# A minibinder against a Catenulispora oxidoreductase

The target is an SDR family NAD(P)-dependent oxidoreductase from Catenulispora.

Target sequence: MIDLSGKSAILTGGASGIGRATAAVLAELGAGVVIADLDAERGEEVAKEVGGVFVRCDVSRAADCDAVVAAAVAAHGGVDVLFNNAGIIRRSTVLDIAEDDWDLVMAVNVKSILLMSRRVVPLMAAAGGGSIVNTGSGWG

Starting binder sequence: MSFAELRRAMEREARKAGAQVAALKYVEEPDYGTDNPQAVALYVQDGRENLRVFEGPSFEEILENFKAALAS

The predicted pose of the binder on its target:
């Protein structure tokens, strides 16, 4: 039996879909889980379901990402797994998309990986390892 | 096939490959933009934990994708 007791995980976009299912998988095996999401109502529900911690987070904002990592360190002592899952979809063509919508999509879907990873990688290196998982497939 | 049947099939294929499925969850409310079933699996192969999302137009395709992952 696999036991993740003592392991710490951060899941962005953890209030729904793949993020919620991943939180349930990790918590079932004993990991401490931080749910980071803009949707506080659903995020608090998921955190309660899995016995984890919720942090409201706009992953496009560096301060919010810093707060998520700080919460994981405070609750669980570090970060062993970072699951970069937050994302948004804008259904537009290059001819139709407003520049602000493009910038938002890139900030949430792409820059967020940098903002989260730059805080987590030093912690993982100091701890001797860790895993970063990105769900940025072309599927959404 | 049902999700229960998918779980049993994935566990069987893992055993054939010397691996173990430690946890498996069906994604109840798929993310916007897809009707495909999705499952999140944690499995151990060669002493390494693997956390992956498997997706396809059917549970049969998810199983085939899992088998391919075990072979890689």
């Amino acid at each position: 039996m696999i036991d993740l007791s003592g392991k710490s995980a951060i899941l962005t976009g953890g209030a729904s879909g793949i993020g919620r299912a991943t939180a349930a998988v990790l918590a079932e095996l004993g990991a401490g889980v931080v749910i980071a999401d803009l949707d506080a109502e659903r995020g608090e529900e998921v955190a309660k379901e899995v016995g984890g911690v919720f942090v409201r987070c706009d992953v496009s904002r560096a301060a919010d990402c810093d707060a998520v990592v700080a919460a994981a360190v405070a609750a669980h002592g570090g970060v062993d797994v970072l699951f970069n899952n937050a994302g948004i979809i804008r259904r537009s063509t290059v001819l139709d998309i407003a520049e602000d919508d493009w910038d938002l999509v890139m900030a949430v879907n792409v820059k967020s990986i940098l903002l989260m990873s730059r805080r987590v990688v030093p912690l993982m290196a100091a701890a001797g390892g860790g895993s970063i998982v990105n769900t940025g497939s072309g599927w959404g | 096939m049902s999700f229960a049947e998918l779980r049993r099939a994935m566990e069987r294929e893992a055993r054939k490959a010397g691996a173990q499925v430690a946890a498996l969850k069906y994604v109840e409310e798929p993310d916007y933009g897809t009707d495909n079933p999705q499952a999140v699996a944690l499995y151990v192969q060669d002493g390494r934990e693997n956390l992956r999302v498997f997706e396809g137009p059917s549970f049969e395709e998810i199983l085939e994708n899992f088998k391919a992952a075990l072979a890689s």

All structures and binding outcomes here are computed predictions, not assay measurements.

## The binder's loop and the neighbouring strand

Where N36E is made in the starting design, predicted affinity is essentially preserved. Neither asparagine nor glutamate at this binder loop position keeps a steady contact with the target, so the added charge appears to have no partner. The starting design remains the current lead.

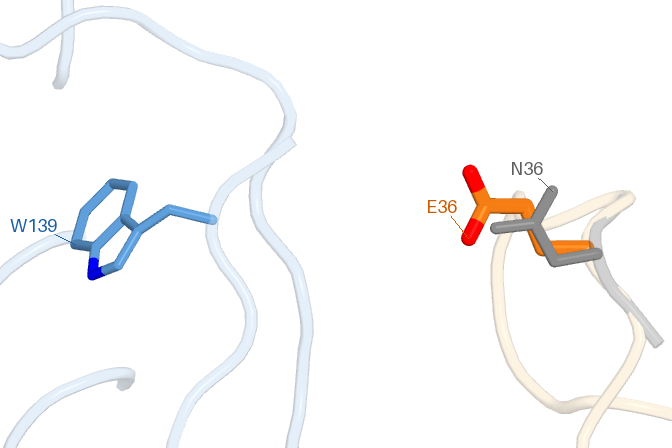
N36E near target Trp139, with the old side chain in gray, the new one in orange and target residues in blue. Each close-up shows one of several predicted models, with close polar atoms joined by dashes; the text follows the consensus of the predictions, so the two can differ.

The binding prediction for E29Y+V44I is a large loss. In the current lead, loop residue Glu29 only grazes target Gly17 and Arg42, while Val44 on the second strand rests against target Ile2. Both mutations add bulk, but the variant cannot be placed reliably on the target, and neither can be blamed alone. Both are dropped.

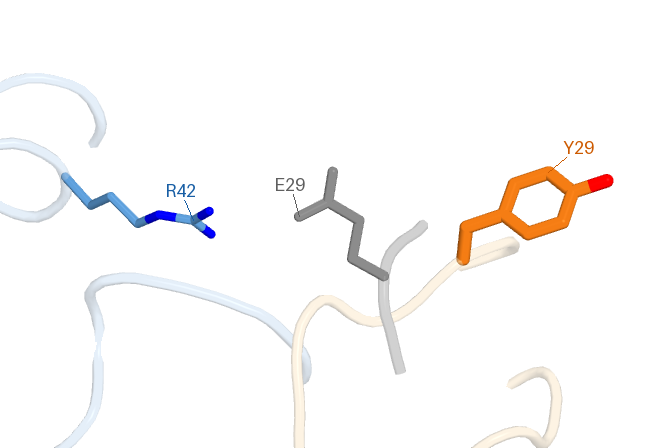
E29Y beside target Arg42.

If Y32D were made, binding would probably be compromised. The binder's Tyr32 lies against Ile89 in a target loop, and the variant has no dependable bound model. A short, charged aspartate is plausibly a poorer neighbour for isoleucine than an aromatic ring is. Tyrosine stays.

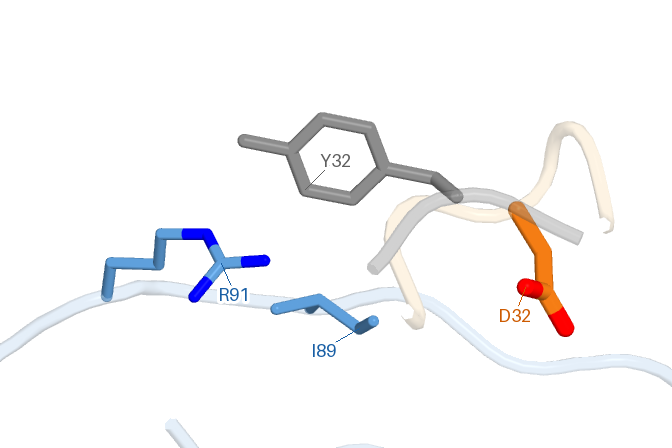
Y32D with target Ile89 and Arg91.

## The strands over the target helix and the loop beside them

Where Q20D+V40A+L42D+L51R is made, predicted affinity falls steeply. The binder's Gln20 only brushes target Met1, but the other positions cover a largely nonpolar helix. Binder Val40 meets target Ala21, Thr22 and Val25, binder Leu42 meets target Val25 and Leu29, and binder Leu51 meets target Thr22 and Leu26. Shrinking the valine and replacing the leucines with charged residues probably spoils this fit, though there is no reliable pose to inspect. The variant is discarded.

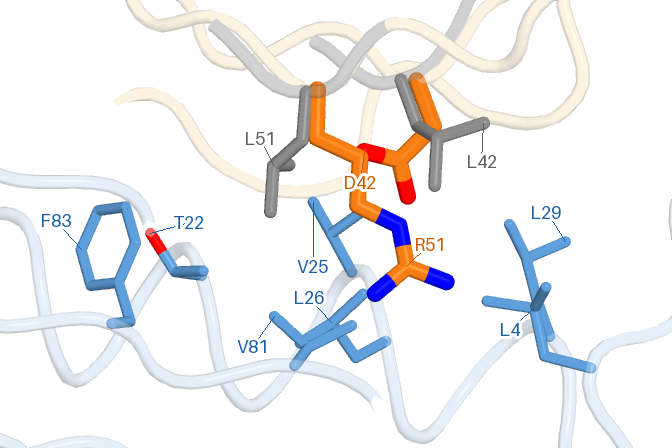
L51R and L42D, laid onto the earlier design's pose, with target Thr22, Val25, Leu26 and Leu29.

The computed call for K25Q+D31N+L51V+E55D is a large loss, and the current lead stands. The binder's Lys25 lies along target Ala24 and Val25 and forms a salt bridge with target Glu28, which neutral glutamine cannot do. Valine at binder position 51 has less reach toward target Thr22 and Leu26. Binder Asp31 merely skims target Ser16 and Gly17, as binder Glu55 does target Trp139. The variant's placement is uncertain, and the mutations' effects cannot be separated.

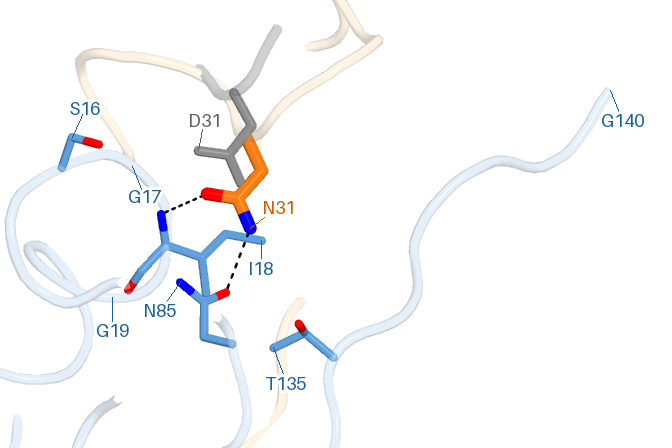
D31N with target residues including Ser16, Gly17 and Ile18.

If V27I+G33A were made, binding would probably be severely compromised. The binder's Val27 sits against target Gly17 and Ile18 at the start of the helix, and its Gly33 lightly touches target Arg91. Each loop residue grows by only a carbon, yet no convincing complex emerges. A tight fit at 27 or a need for glycine's flexibility at 33 could be responsible. Neither mutation is kept.

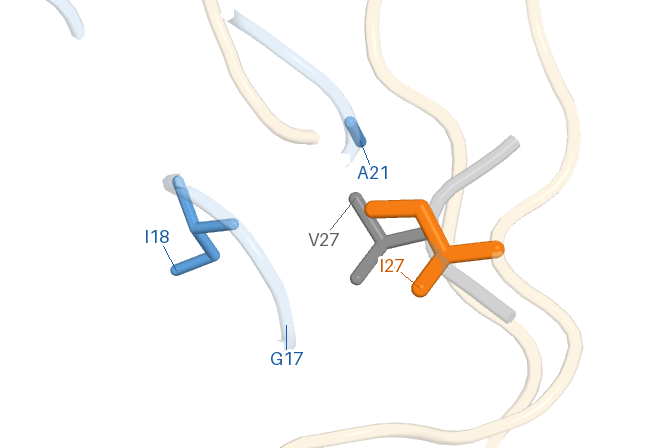
V27I with target Gly17, Ile18 and Ala21.

Where Q20V+Y32D is made, modelled affinity is roughly preserved, and the current lead is retained. Binder Val20 has no steady contact, and binder Asp32 only grazes target Ile18 and Ile89. Since Y32D alone is unfavorable, Q20V seems to offset it, although the contacts do not show how. The ring at position 32 is therefore not always required.

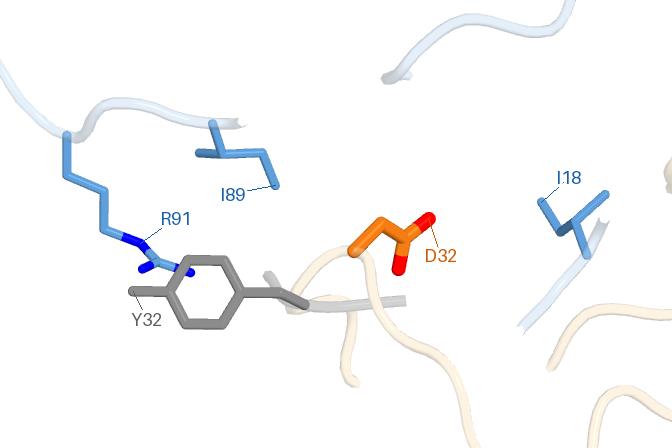
Y32D with target Ile18, Ile89 and Arg91.

The binding prediction for A23H+Y32F+V40E+L42Y is a large loss, with no trustworthy pose. The binder's Ala23 and Leu42 both face target Val25 and Leu29 and both become larger, while its Tyr32 loses only a hydroxyl. V40E brings a charge against target Ala21, Thr22 and Val25. That charge and crowding at position 23 are reasonable suspects, but nothing isolates them. The variant is set aside.

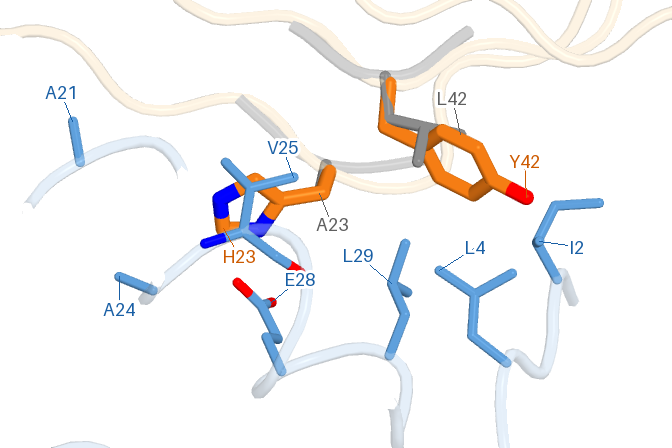
L42Y and A23H, laid onto the earlier design's pose, with target Ile2, Leu4, Val25, Glu28 and Leu29.

## Where the helix meets the target's N-terminus

If L42F were made, binding would probably be improved. Leucine at this second-strand position touches target Val25 and Leu29. Phenylalanine gives up Val25, keeps Leu29 and reaches target Ile2, Leu4 and Leu26, so the larger ring appears to bridge the nonpolar surface between the helix and the N-terminal segment. Elsewhere, binder Tyr32 gains a hydrogen bond to the backbone of target Gly87. This variant becomes the current lead.

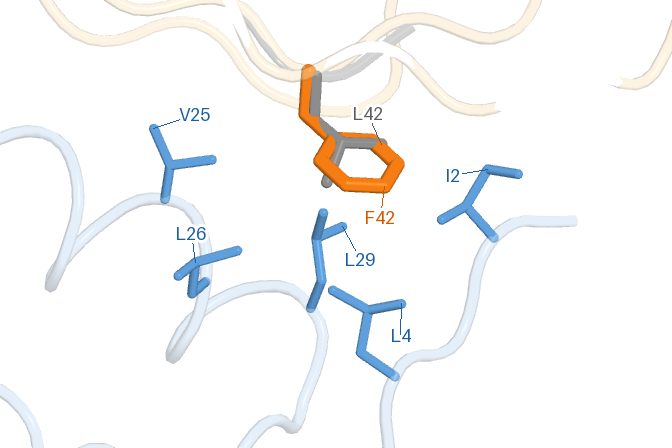
L42F among target Ile2, Leu4, Val25, Leu26 and Leu29.

Where A22G+E29D is added, predicted affinity climbs. Binder Ala22 lies against target Ile2 and Leu29, which glycine hardly touches. Binder Glu29 has a salt bridge to target Arg20 in the current lead, whereas aspartate only brushes target Gly17. The binder's Tyr32 also loses its hydrogen bond to target Gly87 and its contact with target Ile88, while its Gln20 settles onto target Ile2. These changes, mostly losses, do not readily explain the gain. Both mutations are carried forward.

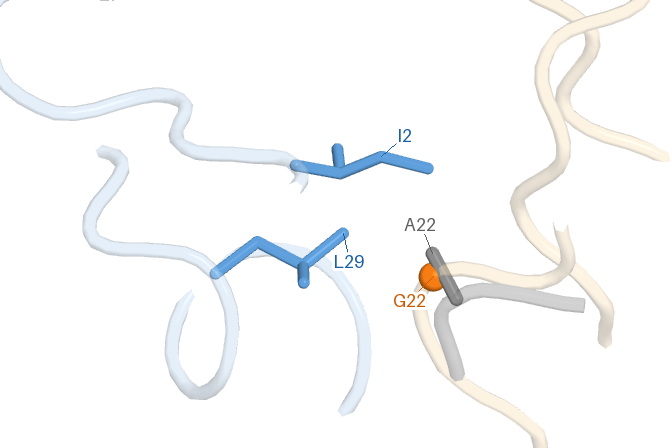
A22G with target Ile2 and Leu29.

## Around target Ile18

The computed call for Q20D+V53F is a large loss. Binder position 20 still contacts target Ile2, and position 53 on the third strand still contacts target Ile18, but binder Leu51 parts from target Phe83. A carboxylate beside isoleucine may be costly, or the bulky ring may displace the third strand. Neither mutation is kept.

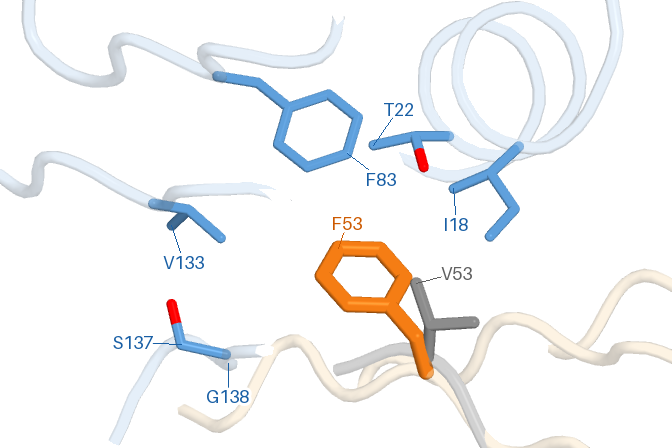
V53F with target Ile18, Thr22, Phe83 and Val133.

If L24F+Q38N were made, binding would probably be greatly weakened. Binder position 24 stays in marginal contact with target Val25, and the shorter Asn38 on the binder's second strand still meets target Ile18. Binder Val53 even gains contact with target Phe83. The contacts leave this loss unexplained, and the current lead is unchanged.

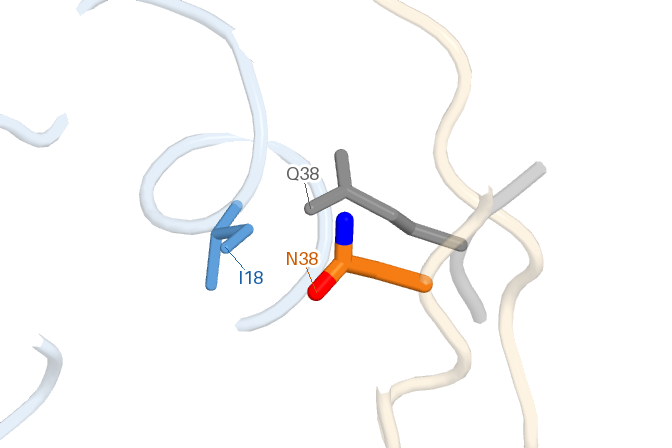
Q38N beside target Ile18.

## The target's strands and the flanks of its helix

Where K25R+Y26E+F42Y+E49W is made, expected affinity rises. On the binder's third strand, Glu49 scarcely reaches target Leu4, whereas tryptophan lays its broad ring against Val81 and Ser131 in the target's strands. Binder Tyr42 keeps the ring's contacts with target Ile2, Leu4 and Leu29 and regains Leu26. Binder Arg25 preserves lysine's packing and its salt bridge to target Glu28, and binder position 26 still only grazes target Ala21.

Elsewhere, binder Asp29 gains contact with target Ser16 and hydrogen bonding to the backbone of target Gly17. The surface newly covered by tryptophan is a plausible source of the gain, but no variant tests it alone. All four mutations enter the current lead.

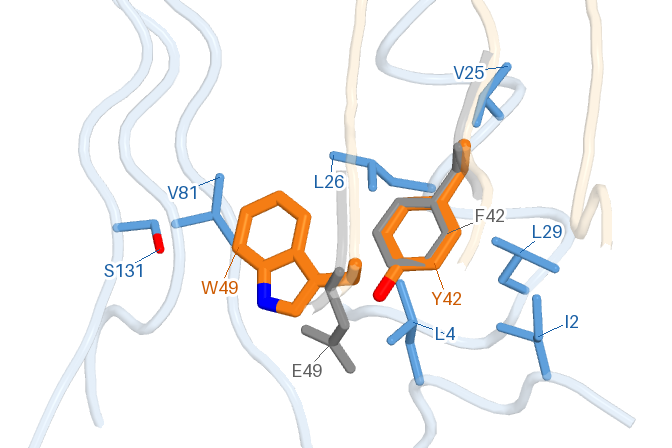
F42Y and E49W with target Ile2, Leu4, Leu26, Leu29, Val81 and Ser131.

## Along the binder's first strand

The binding prediction for Q20M+P57E is a loss. Binder Gln20 rests on target Ile2, but methionine moves to target Met1; loop position 57 has no steady contact before or after. Binder Tyr42 gains a hydrogen bond to the backbone of target Ile2, and binder Trp49 reaches target Leu4. Against this, the binder's Ala23, Arg25 and Tyr32 lose target Val25, Ala24 and Gly138 respectively, suggesting a small shift of the whole binder. The variant is dropped.

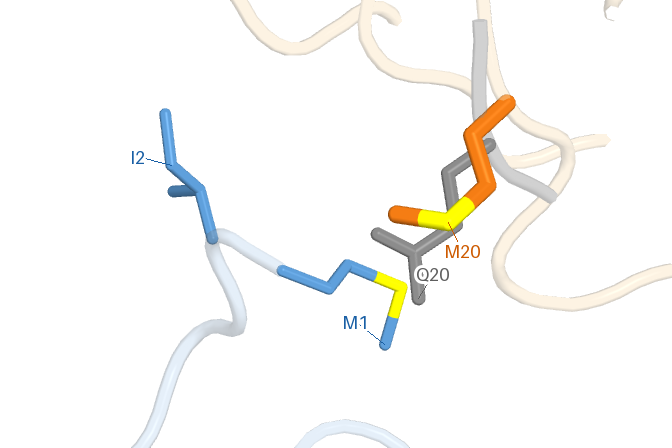
Q20M with target Met1 and Ile2.

If V21I were made, binding would probably be about the same. Either side chain at this binder position only skims target Ile2, so the extra carbon seems to cover little new surface. Valine stays.

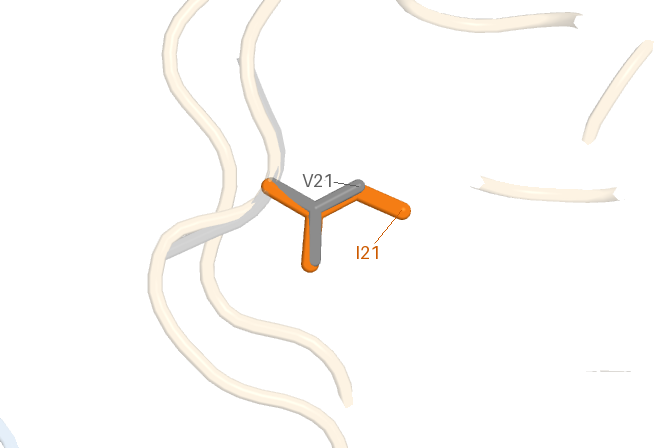
V21I, with no target residue close enough to be drawn.

Where Q20M is made alone, predicted affinity declines, so P57E is not needed for a loss. Methionine again trades target Ile2 for Met1, and binder Tyr42 again bonds to the backbone of target Ile2. Binder Tyr32 loses target Gly138, and binder Leu51 loses target Thr22. Reaching toward the target's terminus may loosen packing elsewhere by more than the hydrogen bond repays. Glutamine is retained.

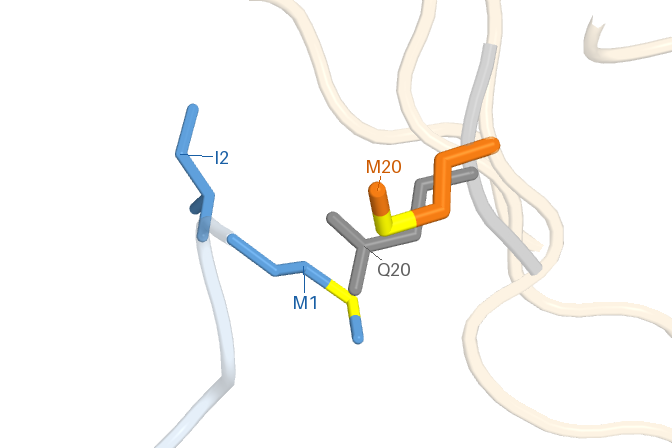
Q20M beside target Met1 and Ile2.

The computed call for A23G+L24F+R25K+D31S is a loss. Binder Ala23 fits against target Val25, Glu28 and Leu29, and glycine gives up most of that contact. Binder Lys25 lies on target Ala21, Ala24 and Val25 but lacks the salt bridge to target Glu28, although lysine forms it in earlier designs. Binder Ser31 loses aspartate's hydrogen bond to target Ser16, and binder position 24 remains marginal.

The binder's Trp49 gains target Val133, but its Asp29 loses the backbone-to-backbone bond with target Gly17, and its Tyr32 leaves target Gly138. The cost may be spread across strand and loop. None of these mutations is kept.

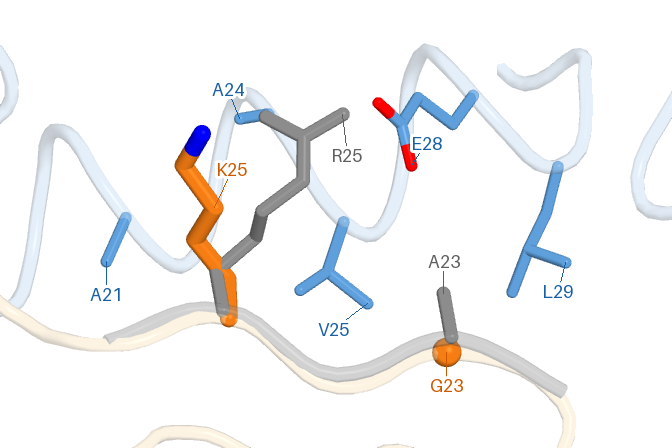
R25K and A23G with target Ala21, Ala24, Val25, Glu28 and Leu29.

## The whole interface

The best design carries A22G+K25R+Y26E+E29D+L42Y+E49W. It is predicted to bind far better than the starting design, and its interface is modelled with confidence.

Final binder sequence: MSFAELRRAMEREARKAGAQVGALREVEDPDYGTDNPQAVAYYVQDGRWNLRVFEGPSFEEILENFKAALAS

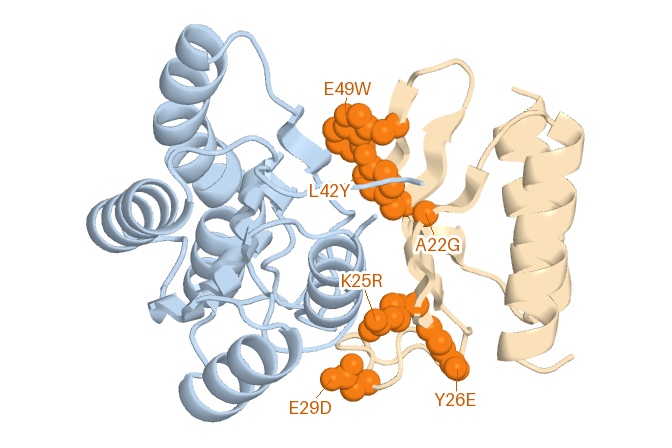
The final complex, with the target in pale blue, the binder in pale orange and side chains that differ from the start as orange spheres.

The predictions favor a nonpolar sheet face laid over the target helix from Ile18 to Leu29. The binder's Ala23, Val40, Leu51 and Val53 supply that face, with its Val27 and Gln38 beside target Ile18 and its Val44 on target Ile2. An aromatic ring at binder position 42, spanning the helix and the target's N-terminal segment, is the only gain traced to a single mutation. Tryptophan at 49 extends the interface onto the target's strands, though its support comes from a combined variant.

Around this core, the models favor polar binder residues: a long, positive side chain at 25 for target Glu28, and glutamine over methionine at 20. In the final model, binder Asp29 bonds to the backbone of target Gly17 and pairs with target Arg20, while binder Asp31 bonds to target Ser16. Tyrosine at 32, against target Ile89 and Gly138, is a safer choice than aspartate.

The predictions argue against charges at binder positions 40, 42 and 51, against replacing Ala23 or shortening Gln38, and against extra bulk at 27, 33, 44 or 53. Each of these cautions rests on variants with several mutations, so it marks a risk without establishing a cause.